Minibinder variants against a Helicobacter GP-PDE domain-containing protein

The binder covers a surface formed by two helical stretches and neighbouring loop residues of the target, a GP-PDE domain-containing protein from Helicobacter. Phenylalanine, isoleucine and methionine side chains make much of this patch hydrophobic, with acidic residues on one side and basic ones on another.

Target sequence: MIIIGYYPIVSESFSKISDIEGIDNTQGLVWFDSSDDKMFFLSRFCLQNNVPYAVKIENIKDLLIYANLKAKYVLLQKSPEKYQKIAETYLLDTKILYIIEEIEEIEEIAKMGIDGVIFEQVLC

Starting sequence of the 73-residue minibinder: MTQREREAINIFRTAISMLRKGRGRQKYSLPFARLLREFAEEMMAVSTLPEFPELLAQILELVAKFEEEKANQ

Here is the predicted structure of the unmutated complex.
Amino acid sequence: MIIIGYYPIVSESFSKISDIEGIDNTQGLVWFDSSDDKMFFLSRFCLQNNVPYAVKIENIKDLLIYANLKAKYVLLQKSPEKYQKIAETYLLDTKILYIIEEIEEIEEIAKMGIDGVIFEQVLC
Amino acid sequence: MTQREREAINIFRTAISMLRKGRGRQKYSLPFARLLREFAEEMMAVSTLPEFPELLAQILELVAKFEEEKANQ
Repeated sequence: MIIIGYYPIVSESFSKISDIEGIDNTQGLVWFDSSDDKMFFLSRFCLQNNVPYAVKIENIKDLLIYANLKAKYVLLQKSPEKYQKIAETYLLDTKILYIIEEIEEIEEIAKMGIDGVIFEQVLC
Repeated sequence: MTQREREAINIFRTAISMLRKGRGRQKYSLPFARLLREFAEEMMAVSTLPEFPELLAQILELVAKFEEEKANQ
């Protein structure tokens, strides 16, 4: 299981962007909300320029689209088990990160077989 | 005009303005302008609005500018 944002585990830092100019100033993995990725412009730019990125998604359609656009991670707030089943069915390379607030949530999420978790403070 | 065409025009105008002002780092200006060119060409393949050829012309000027700047480094 991937765990992002829990000491003592060394993990990636994340940097939110809403436009291309934000990429130059990031020290972490680029991420954005799918709602900010108008006409997939941010994701297409990242793919073409070999910029690893994550995207916060709200539906299964976007999981499939962003996996084809080579997102490293998708970030979820709800129903991680439904998304994980689809990712495994289609052998997607994109990994699912479920957003959590407390370490106590990990055990339940691990029992569902989810790829990973990310602490909400990492996305701030 | 469709909603998709309207959105594309707004993206082009905003992006061209940003590139002309030279705001942010210059590392991605040429890749960004080249992506805008591709996107304008895609829109011209599916739309007859005169705005897209006009925007493509402006994007081509930016591409040429940034290619010349890179060649002079």

The binder meets this surface with its first two helices and the loop between them. All structures and outcomes here are computed predictions, not measurements, and real binding may differ. Each trial mutates the parent sequence, meaning the best design so far, and is ranked against it.

1. Q: What does Tyr28→Glu do in the binder's loop? A: It is predicted to destabilize the complex and is not kept. The tyrosine rests against target Ile23, Asp24 and Phe45, whereas the glutamate variant cannot be placed reliably on the target. A likely reason is that it removes a ring from a hydrophobic surface and brings negative charge near target Asp24.

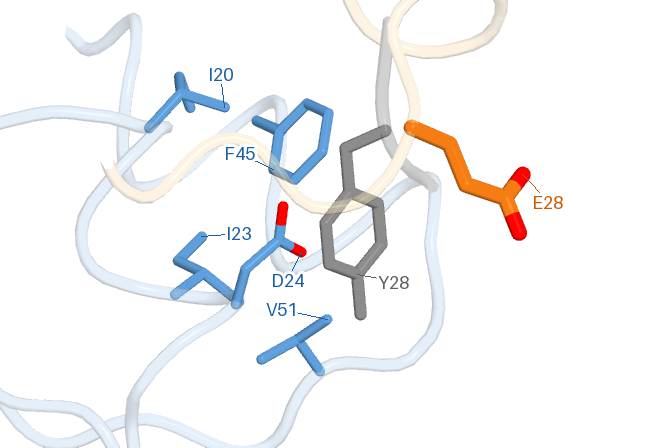
Tyr28→Glu is overlaid on the parent's pose near target Ile23, Asp24 and Phe45, with the old side chain gray, the new one orange and target residues blue. These views use one predicted model apiece and draw its polar contacts as dashes; the text follows the consensus of the predictions, so the two can differ.

2. Q: How does Met18→Gly/Leu35→Glu fare, with one mutation in each helix? A: It is predicted to bind worse, so the parent sequence stays. Binder Met18 originally touches target Glu21, and binder Leu35 covers target Phe41 and Phe45. The variant has no dependable binding arrangement. Glycine may loosen the first helix, and a charge probably suits the aromatic surface poorly, but the effects cannot be separated.

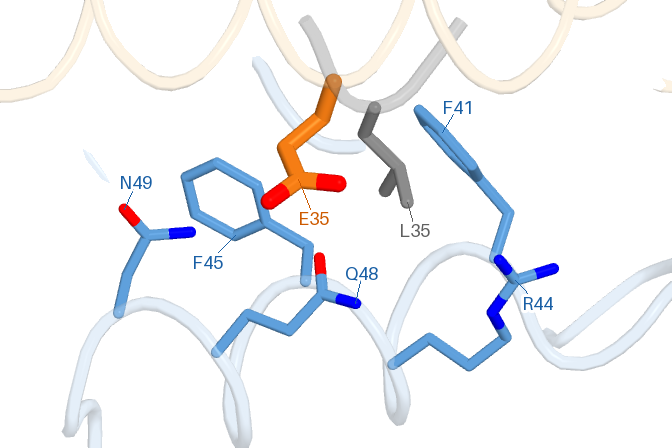
Leu35→Glu is shown beside target Phe41, Arg44 and Phe45.

3. Q: What follows from Tyr28→Phe/Leu36→Val? A: The pair is predicted to be tolerated, with no advantage, and is not carried forward. Phenylalanine keeps the tyrosine's contacts and adds target Val51, while valine in the second helix largely withdraws from target Phe41. The hydroxyl at binder position 28 therefore seems dispensable here, although opposing effects could be cancelling.

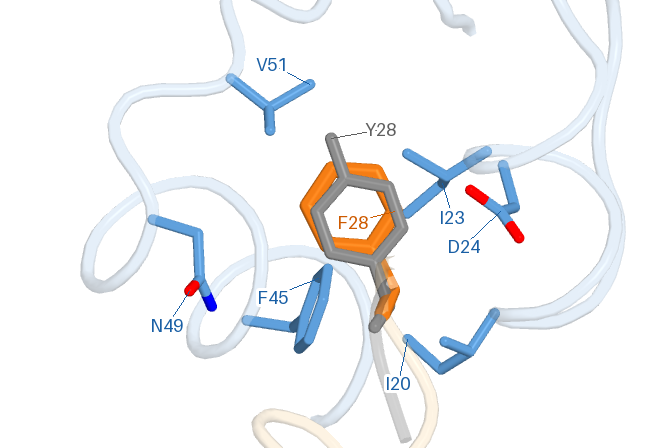
Tyr28→Phe is shown among target Ile23, Asp24, Phe45 and Val51.

4. Q: What is the effect of Ala8→Gly/Arg25→Ser? A: Computed binding is about unchanged, and the parent sequence stands. Binder position 8, in the first helix, only grazes target Met39 with either residue. In the loop, serine settles against target Asp24, which arginine only brushes. Meanwhile binder Tyr28 loses that aspartate, suggesting that contacts are redistributed without net benefit.

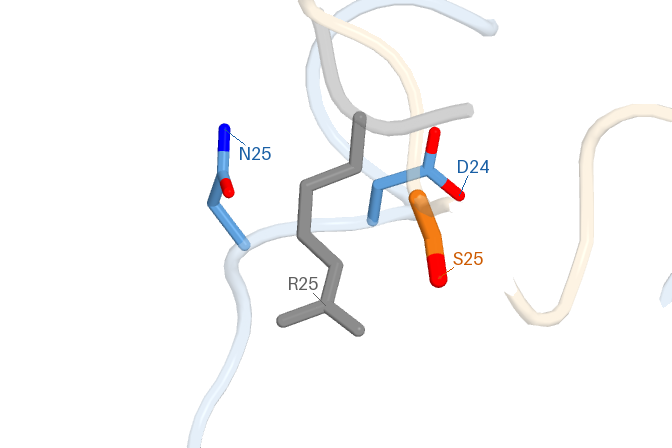
Arg25→Ser appears next to target Asp24 and Asn25.

5. Q: How does Met18→Tyr/Phe32→Leu compare? A: It is a predicted gain and becomes the parent sequence. Tyrosine retains the contact with target Glu21 and adds a hydrogen bond to target Asp24. Leucine, in the second helix, keeps target Ile20 and Phe41 and also reaches Phe45. A hydrogen bond donor at the acidic edge and a more adaptable hydrophobic side chain in the middle could both contribute.

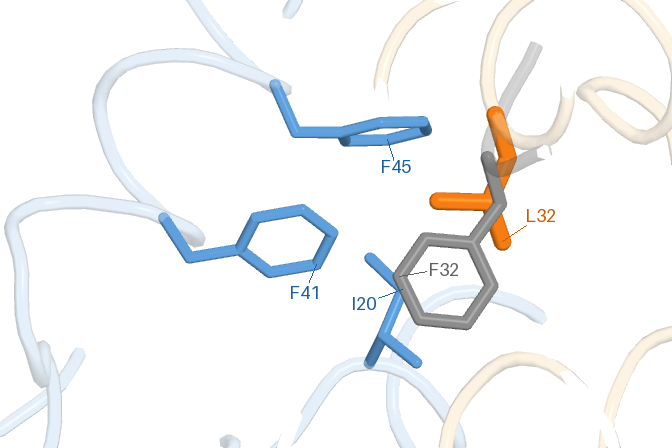
Phe32→Leu is drawn with target Ile20, Phe41 and Phe45.

6. Q: What happens with Ala15→Asn in the first helix? A: Computed binding goes up sharply, and the mutation joins the parent sequence. Alanine scarcely reaches target Ile20, and asparagine only skims target Ile20 and Phe41. Elsewhere, binder Glu38 gains a salt bridge to target Arg44, and binder Thr14 leaves target Glu21. The binder may sit differently, but the local contacts do not explain so large an effect.

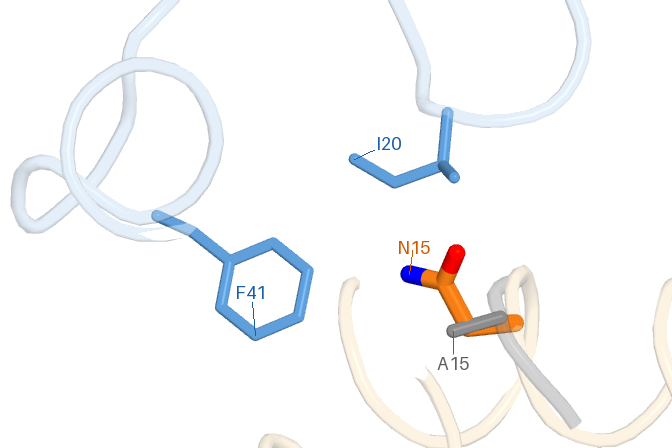
Ala15→Asn is shown near target Ile20 and Phe41.

7. Q: What comes of Leu32→Trp/Glu42→Trp in the second helix? A: The result is a large predicted loss, and neither is kept. Tryptophan at binder position 32 holds target Ile20 and Phe41 but loses Phe45. At binder position 42, a salt bridge to target Arg44 gives way to a glancing contact with target Met39. Binder Tyr18 also loses its hydrogen bond, so the added bulk may disturb the fit more widely.

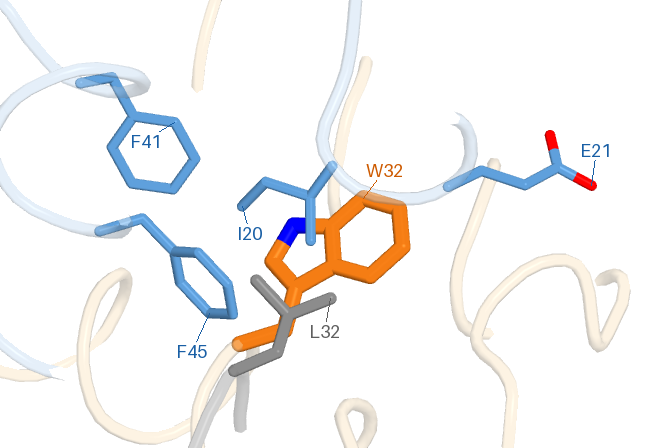
Leu32→Trp appears with target Ile20, Glu21, Phe41 and Phe45.

8. Q: Where does Tyr18→Thr/Leu32→Lys rank? A: It is predicted to bind worse than the parent sequence and is set aside. The shorter threonine gives up the hydrogen bond to target Asp24 and hardly reaches target Glu21. Lysine forms a salt bridge with that glutamate but abandons target Phe41 and Phe45. The new charge pair apparently cannot repay the combined losses.

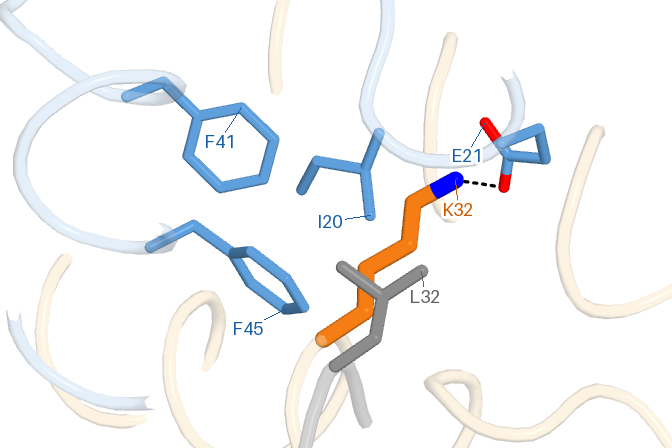
Leu32→Lys is drawn among target Ile20, Glu21, Phe41 and Phe45.

9. Q: What does Leu36→Ile do on its own? A: Computed binding goes down, so leucine stays. Both isomers lie against target Phe41. The binder's first helix gains contacts, while binder Lys27 loses a backbone hydrogen bond to target Asp24. Side-chain shape may matter, but the contacts give no clear cause, and the similarly branched valine is tolerated in trial 3.

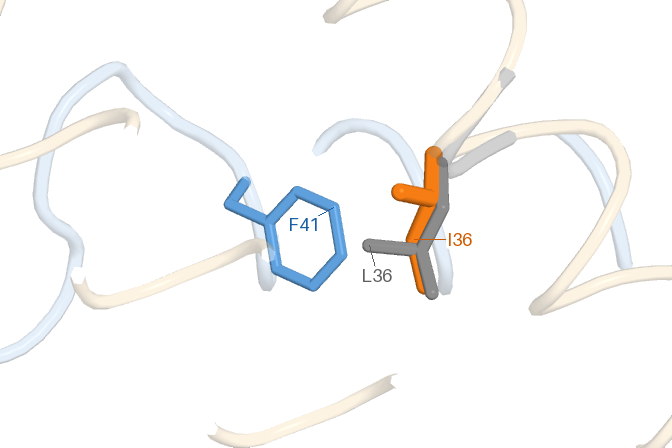
Leu36→Ile is shown beside target Phe41.

10. Q: How does the complex respond to Leu36→Phe/Phe39→Tyr? A: The pair is predicted to be severely damaging and is dropped. In the parent sequence, both second-helix residues touch target Phe41, and binder Phe39 also meets target Met39. The variant's placement is too uncertain to assign contacts. Crowding around the target's ring is plausible, as is a cost for burying the new hydroxyl.

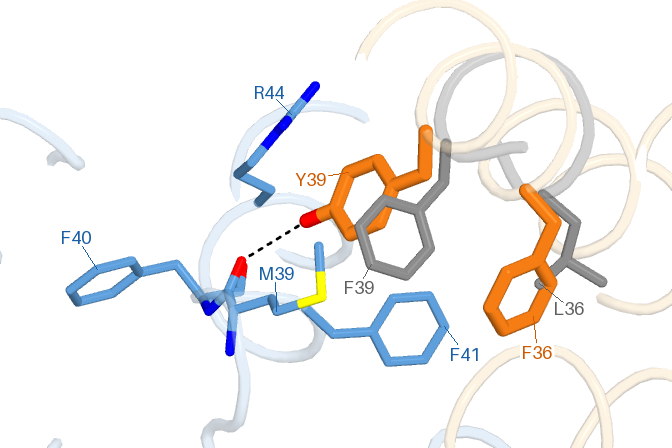
Leu36→Phe/Phe39→Tyr appears with target Met39, Phe41 and Arg44.

11. Q: What is the outcome of Arg25→Ser/Phe39→Ile? A: It is predicted to stabilize the complex, and both mutations enter the parent sequence. Serine makes backbone and side-chain hydrogen bonds with target Asp24, which arginine scarcely contacts, while binder Tyr18 and Lys27 lose theirs. Isoleucine preserves packing against target Met39 and Phe41 with less bulk. The same serine brings no net gain in trial 4, so the benefit may depend on isoleucine or on the surrounding sequence.

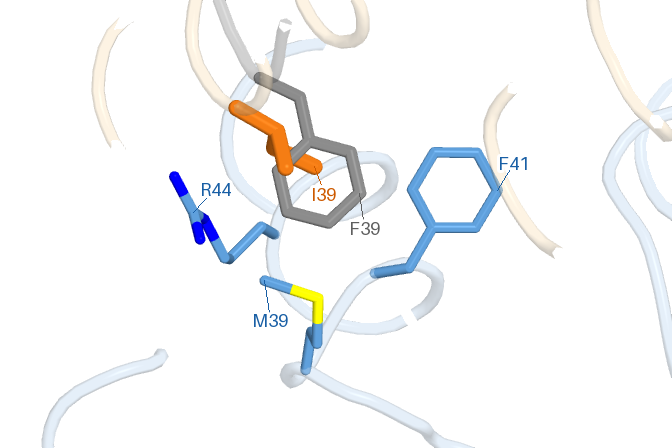
Phe39→Ile is drawn near target Met39, Phe41 and Arg44.

12. Q: What results from Ser25→Arg/Leu36→Phe? A: Computed binding goes down steeply, leaving the parent sequence in place. Arginine makes no lasting contact, so the serine's hydrogen bonds to target Asp24 disappear. Phenylalanine still meets target Phe41, but binder Ile39 separates from target Met39. Both variants with phenylalanine at binder position 36 fare very poorly, which suggests limited room, though neither isolates that mutation.

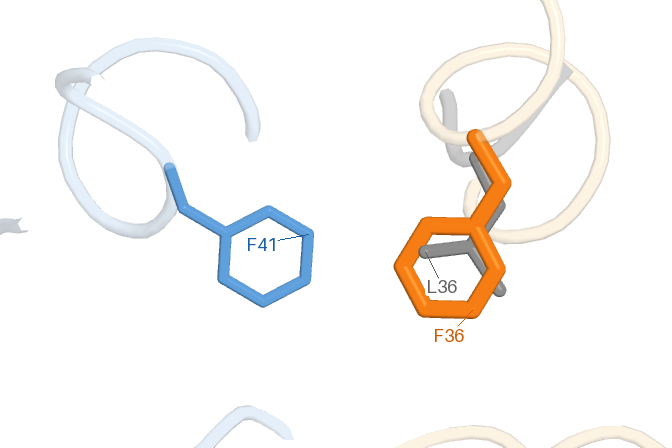
Leu36→Phe is shown next to target Phe41.

13. Q: How does Glu7→Leu/Ala8→Phe fare in the first helix? A: It is a predicted loss and is not retained. Both new side chains touch target Met39, as the old ones do, but leucine loses target Lys38. Binder Tyr28 and Pro31 also part from target Asn49, and binder Ile39 from target Met39. An acid may suit the lysine's surroundings better, or the larger ring may displace the binder.

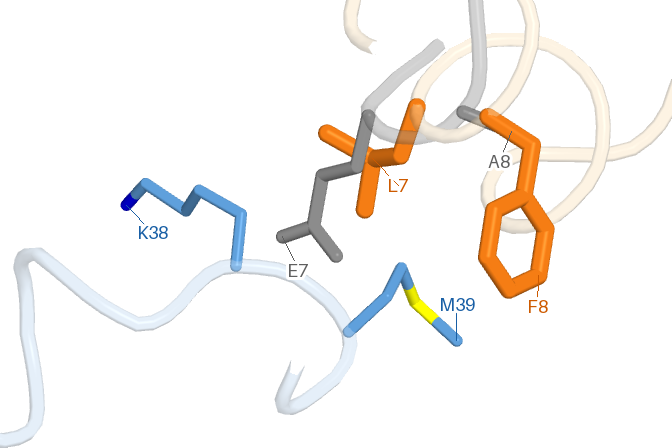
Glu7→Leu/Ala8→Phe appears beside target Lys38 and Met39.

14. Q: What does Tyr28→Glu/Glu38→Ala do? A: It is predicted to destabilize the complex greatly and is discarded. The tyrosine spans target Ile23, Asp24, Phe45, Asn49 and Val51, whereas glutamate keeps only the aspartate, whose like charge probably repels it. Alanine in the second helix removes a salt bridge to target Arg44 and a hydrogen bond to target Gln48. Trial 1 implicates the loop mutation, but the alanine's share is unknown.

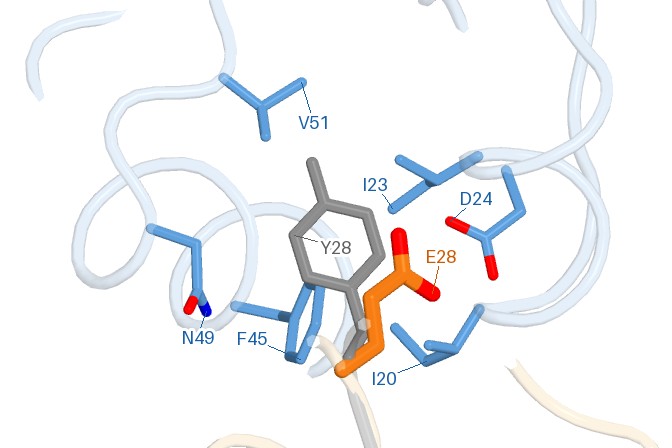
Tyr28→Glu is drawn among target Ile23, Asp24, Phe45, Asn49 and Val51.

15. Q: How does Ile11→Trp/Ile39→Tyr compare? A: It is predicted to bind far worse, and the parent sequence is unchanged. Binder Ile11, in the first helix, touches target Lys38, Met39 and Phe41, but tryptophan retains only the methionine, and binder Glu7 loses its packing too. Tyrosine adds a hydrogen bond to the backbone of target Met39 and contact with target Arg44. Despite these additions, the large rings may pry the first helix away.

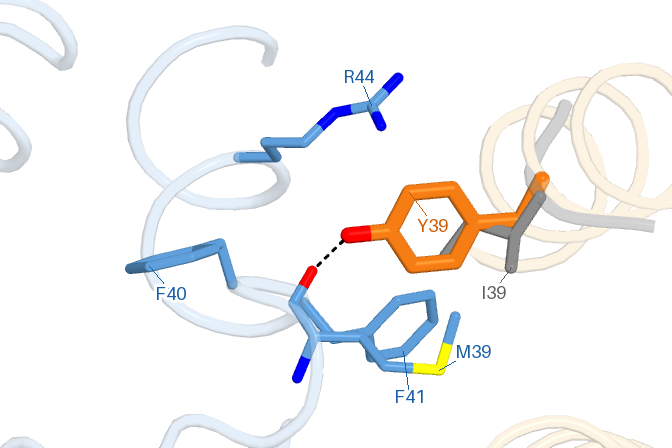
Ile39→Tyr is shown with target Met39, Phe40, Phe41 and Arg44.

16. Q: What is the effect of Glu7→Asp/Ile39→Val, which shortens both side chains? A: The pair is predicted to be advantageous and is adopted into the parent sequence. Aspartate keeps target Lys38 and Met39, and valine keeps target Met39 and Phe41. Binder Arg23 gains a salt bridge to target Glu21, while binder Arg4 leaves target Met39. Smaller residues of the same chemistry may let the binder settle more comfortably, though neither can be credited alone.

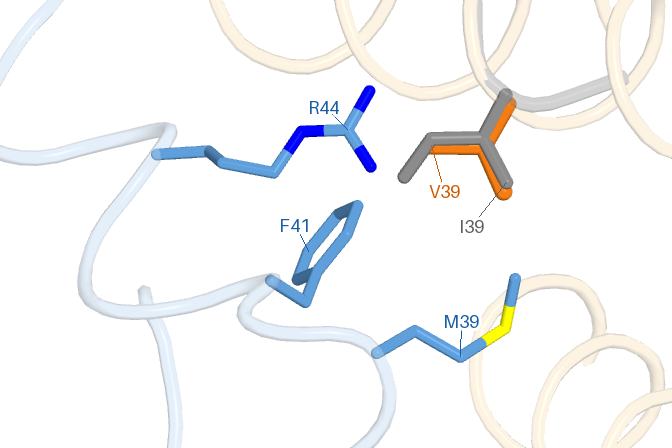
Ile39→Val appears near target Met39, Phe41 and Arg44.

17. Q: What happens with Ala8→Pro/Glu42→Asp? A: Computed binding goes down, and neither is carried forward. Proline maintains the alanine's contact with target Met39, but neighbouring binder Asp7 loses its own, perhaps because proline distorts the helix. Aspartate at binder position 42 keeps the charge yet seems too short to sustain the salt bridge to target Arg44.

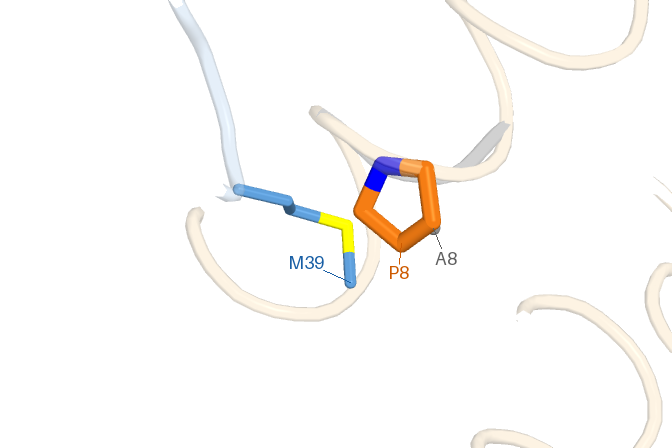
Ala8→Pro is drawn beside target Met39.

18. Q: What follows from Glu38→Asn/Glu42→Ile? A: The pair is predicted to be damaging, so both glutamates stay. Each forms a salt bridge with target Arg44 in the parent sequence. Asparagine offers that arginine only a hydrogen bond and loses target Gln48, while isoleucine finds no stable partner. This edge of the site appears to prefer negative charge on the binder.

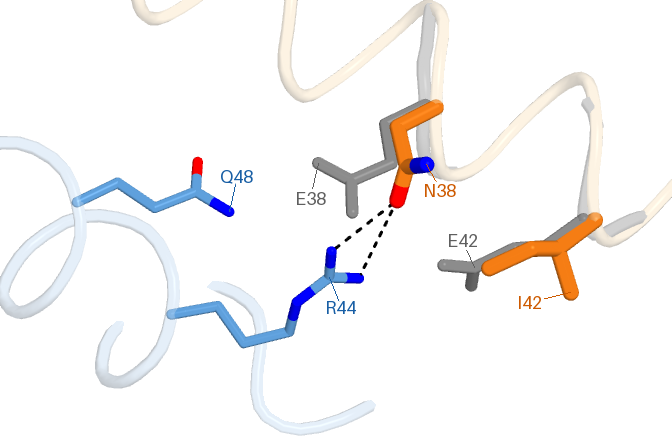
Glu38→Asn/Glu42→Ile is shown with target Arg44 and Gln48.

19. Q: Where does Val39→Ile/Met43→Val rank? A: It is predicted to bind about as well as the parent sequence, which is retained. Isoleucine covers target Met39 and Phe41 as valine does, and binder position 43 only brushes target Met39 either way. Binder position 39 thus seems to accept either compact, branched side chain.

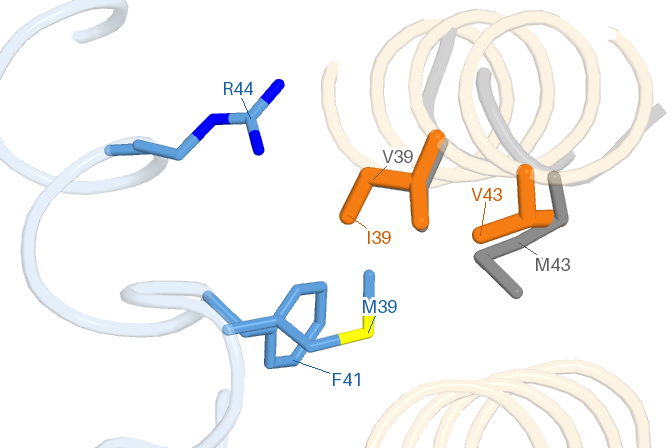
Val39→Ile/Met43→Val appears beside target Met39, Phe41 and Arg44.

The best design in the series is the variant from trial 16, which is predicted to bind far better than the start. It carries Glu7→Asp/Ala15→Asn/Met18→Tyr/Arg25→Ser/Phe32→Leu/Phe39→Val.

Final sequence: MTQRERDAINIFRTNISYLRKGRGSQKYSLPLARLLREVAEEMMAVSTLPEFPELLAQILELVAKFEEEKANQ

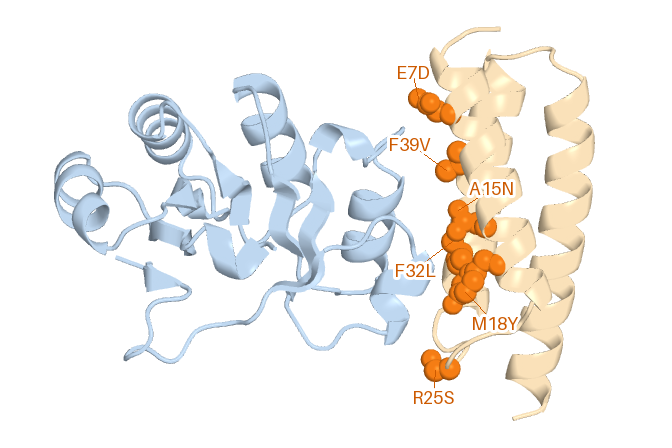
The whole final complex is shown with the target pale blue, the binder pale orange and the side chains that differ from the start as orange spheres.

For this target, the predictions favor moderately sized aliphatic side chains at the centre of the interface. Binder Ile11, Leu32, Leu35, Leu36 and valine or isoleucine at position 39 together cover target Ile20, Met39, Phe41 and Phe45. An aromatic ring at binder position 28 extends this cover to target Ile23 and Val51. Asparagine at binder position 15, beside target Phe41, gives the only predicted gain traced to a single mutation, although its mechanism is unclear.

Around the rim, the predictions favor complementary polar groups. Binder Glu38 and Glu42 pair with target Arg44, binder Ser25 hydrogen bonds to target Asp24, binder Tyr18 and Arg23 meet target Glu21, and binder Asp7 lies against target Lys38. Most of these preferences are inferred from paired mutations and are less certain individually.

The predictions disfavor glutamate at binder position 28 and isoleucine at 36, each tested alone. Paired mutations also argue against charges at binder positions 32 and 35, bulky rings at 8, 11, 32, 36 and 39, proline in the first helix, and shortening or neutralizing the glutamates that face target Arg44.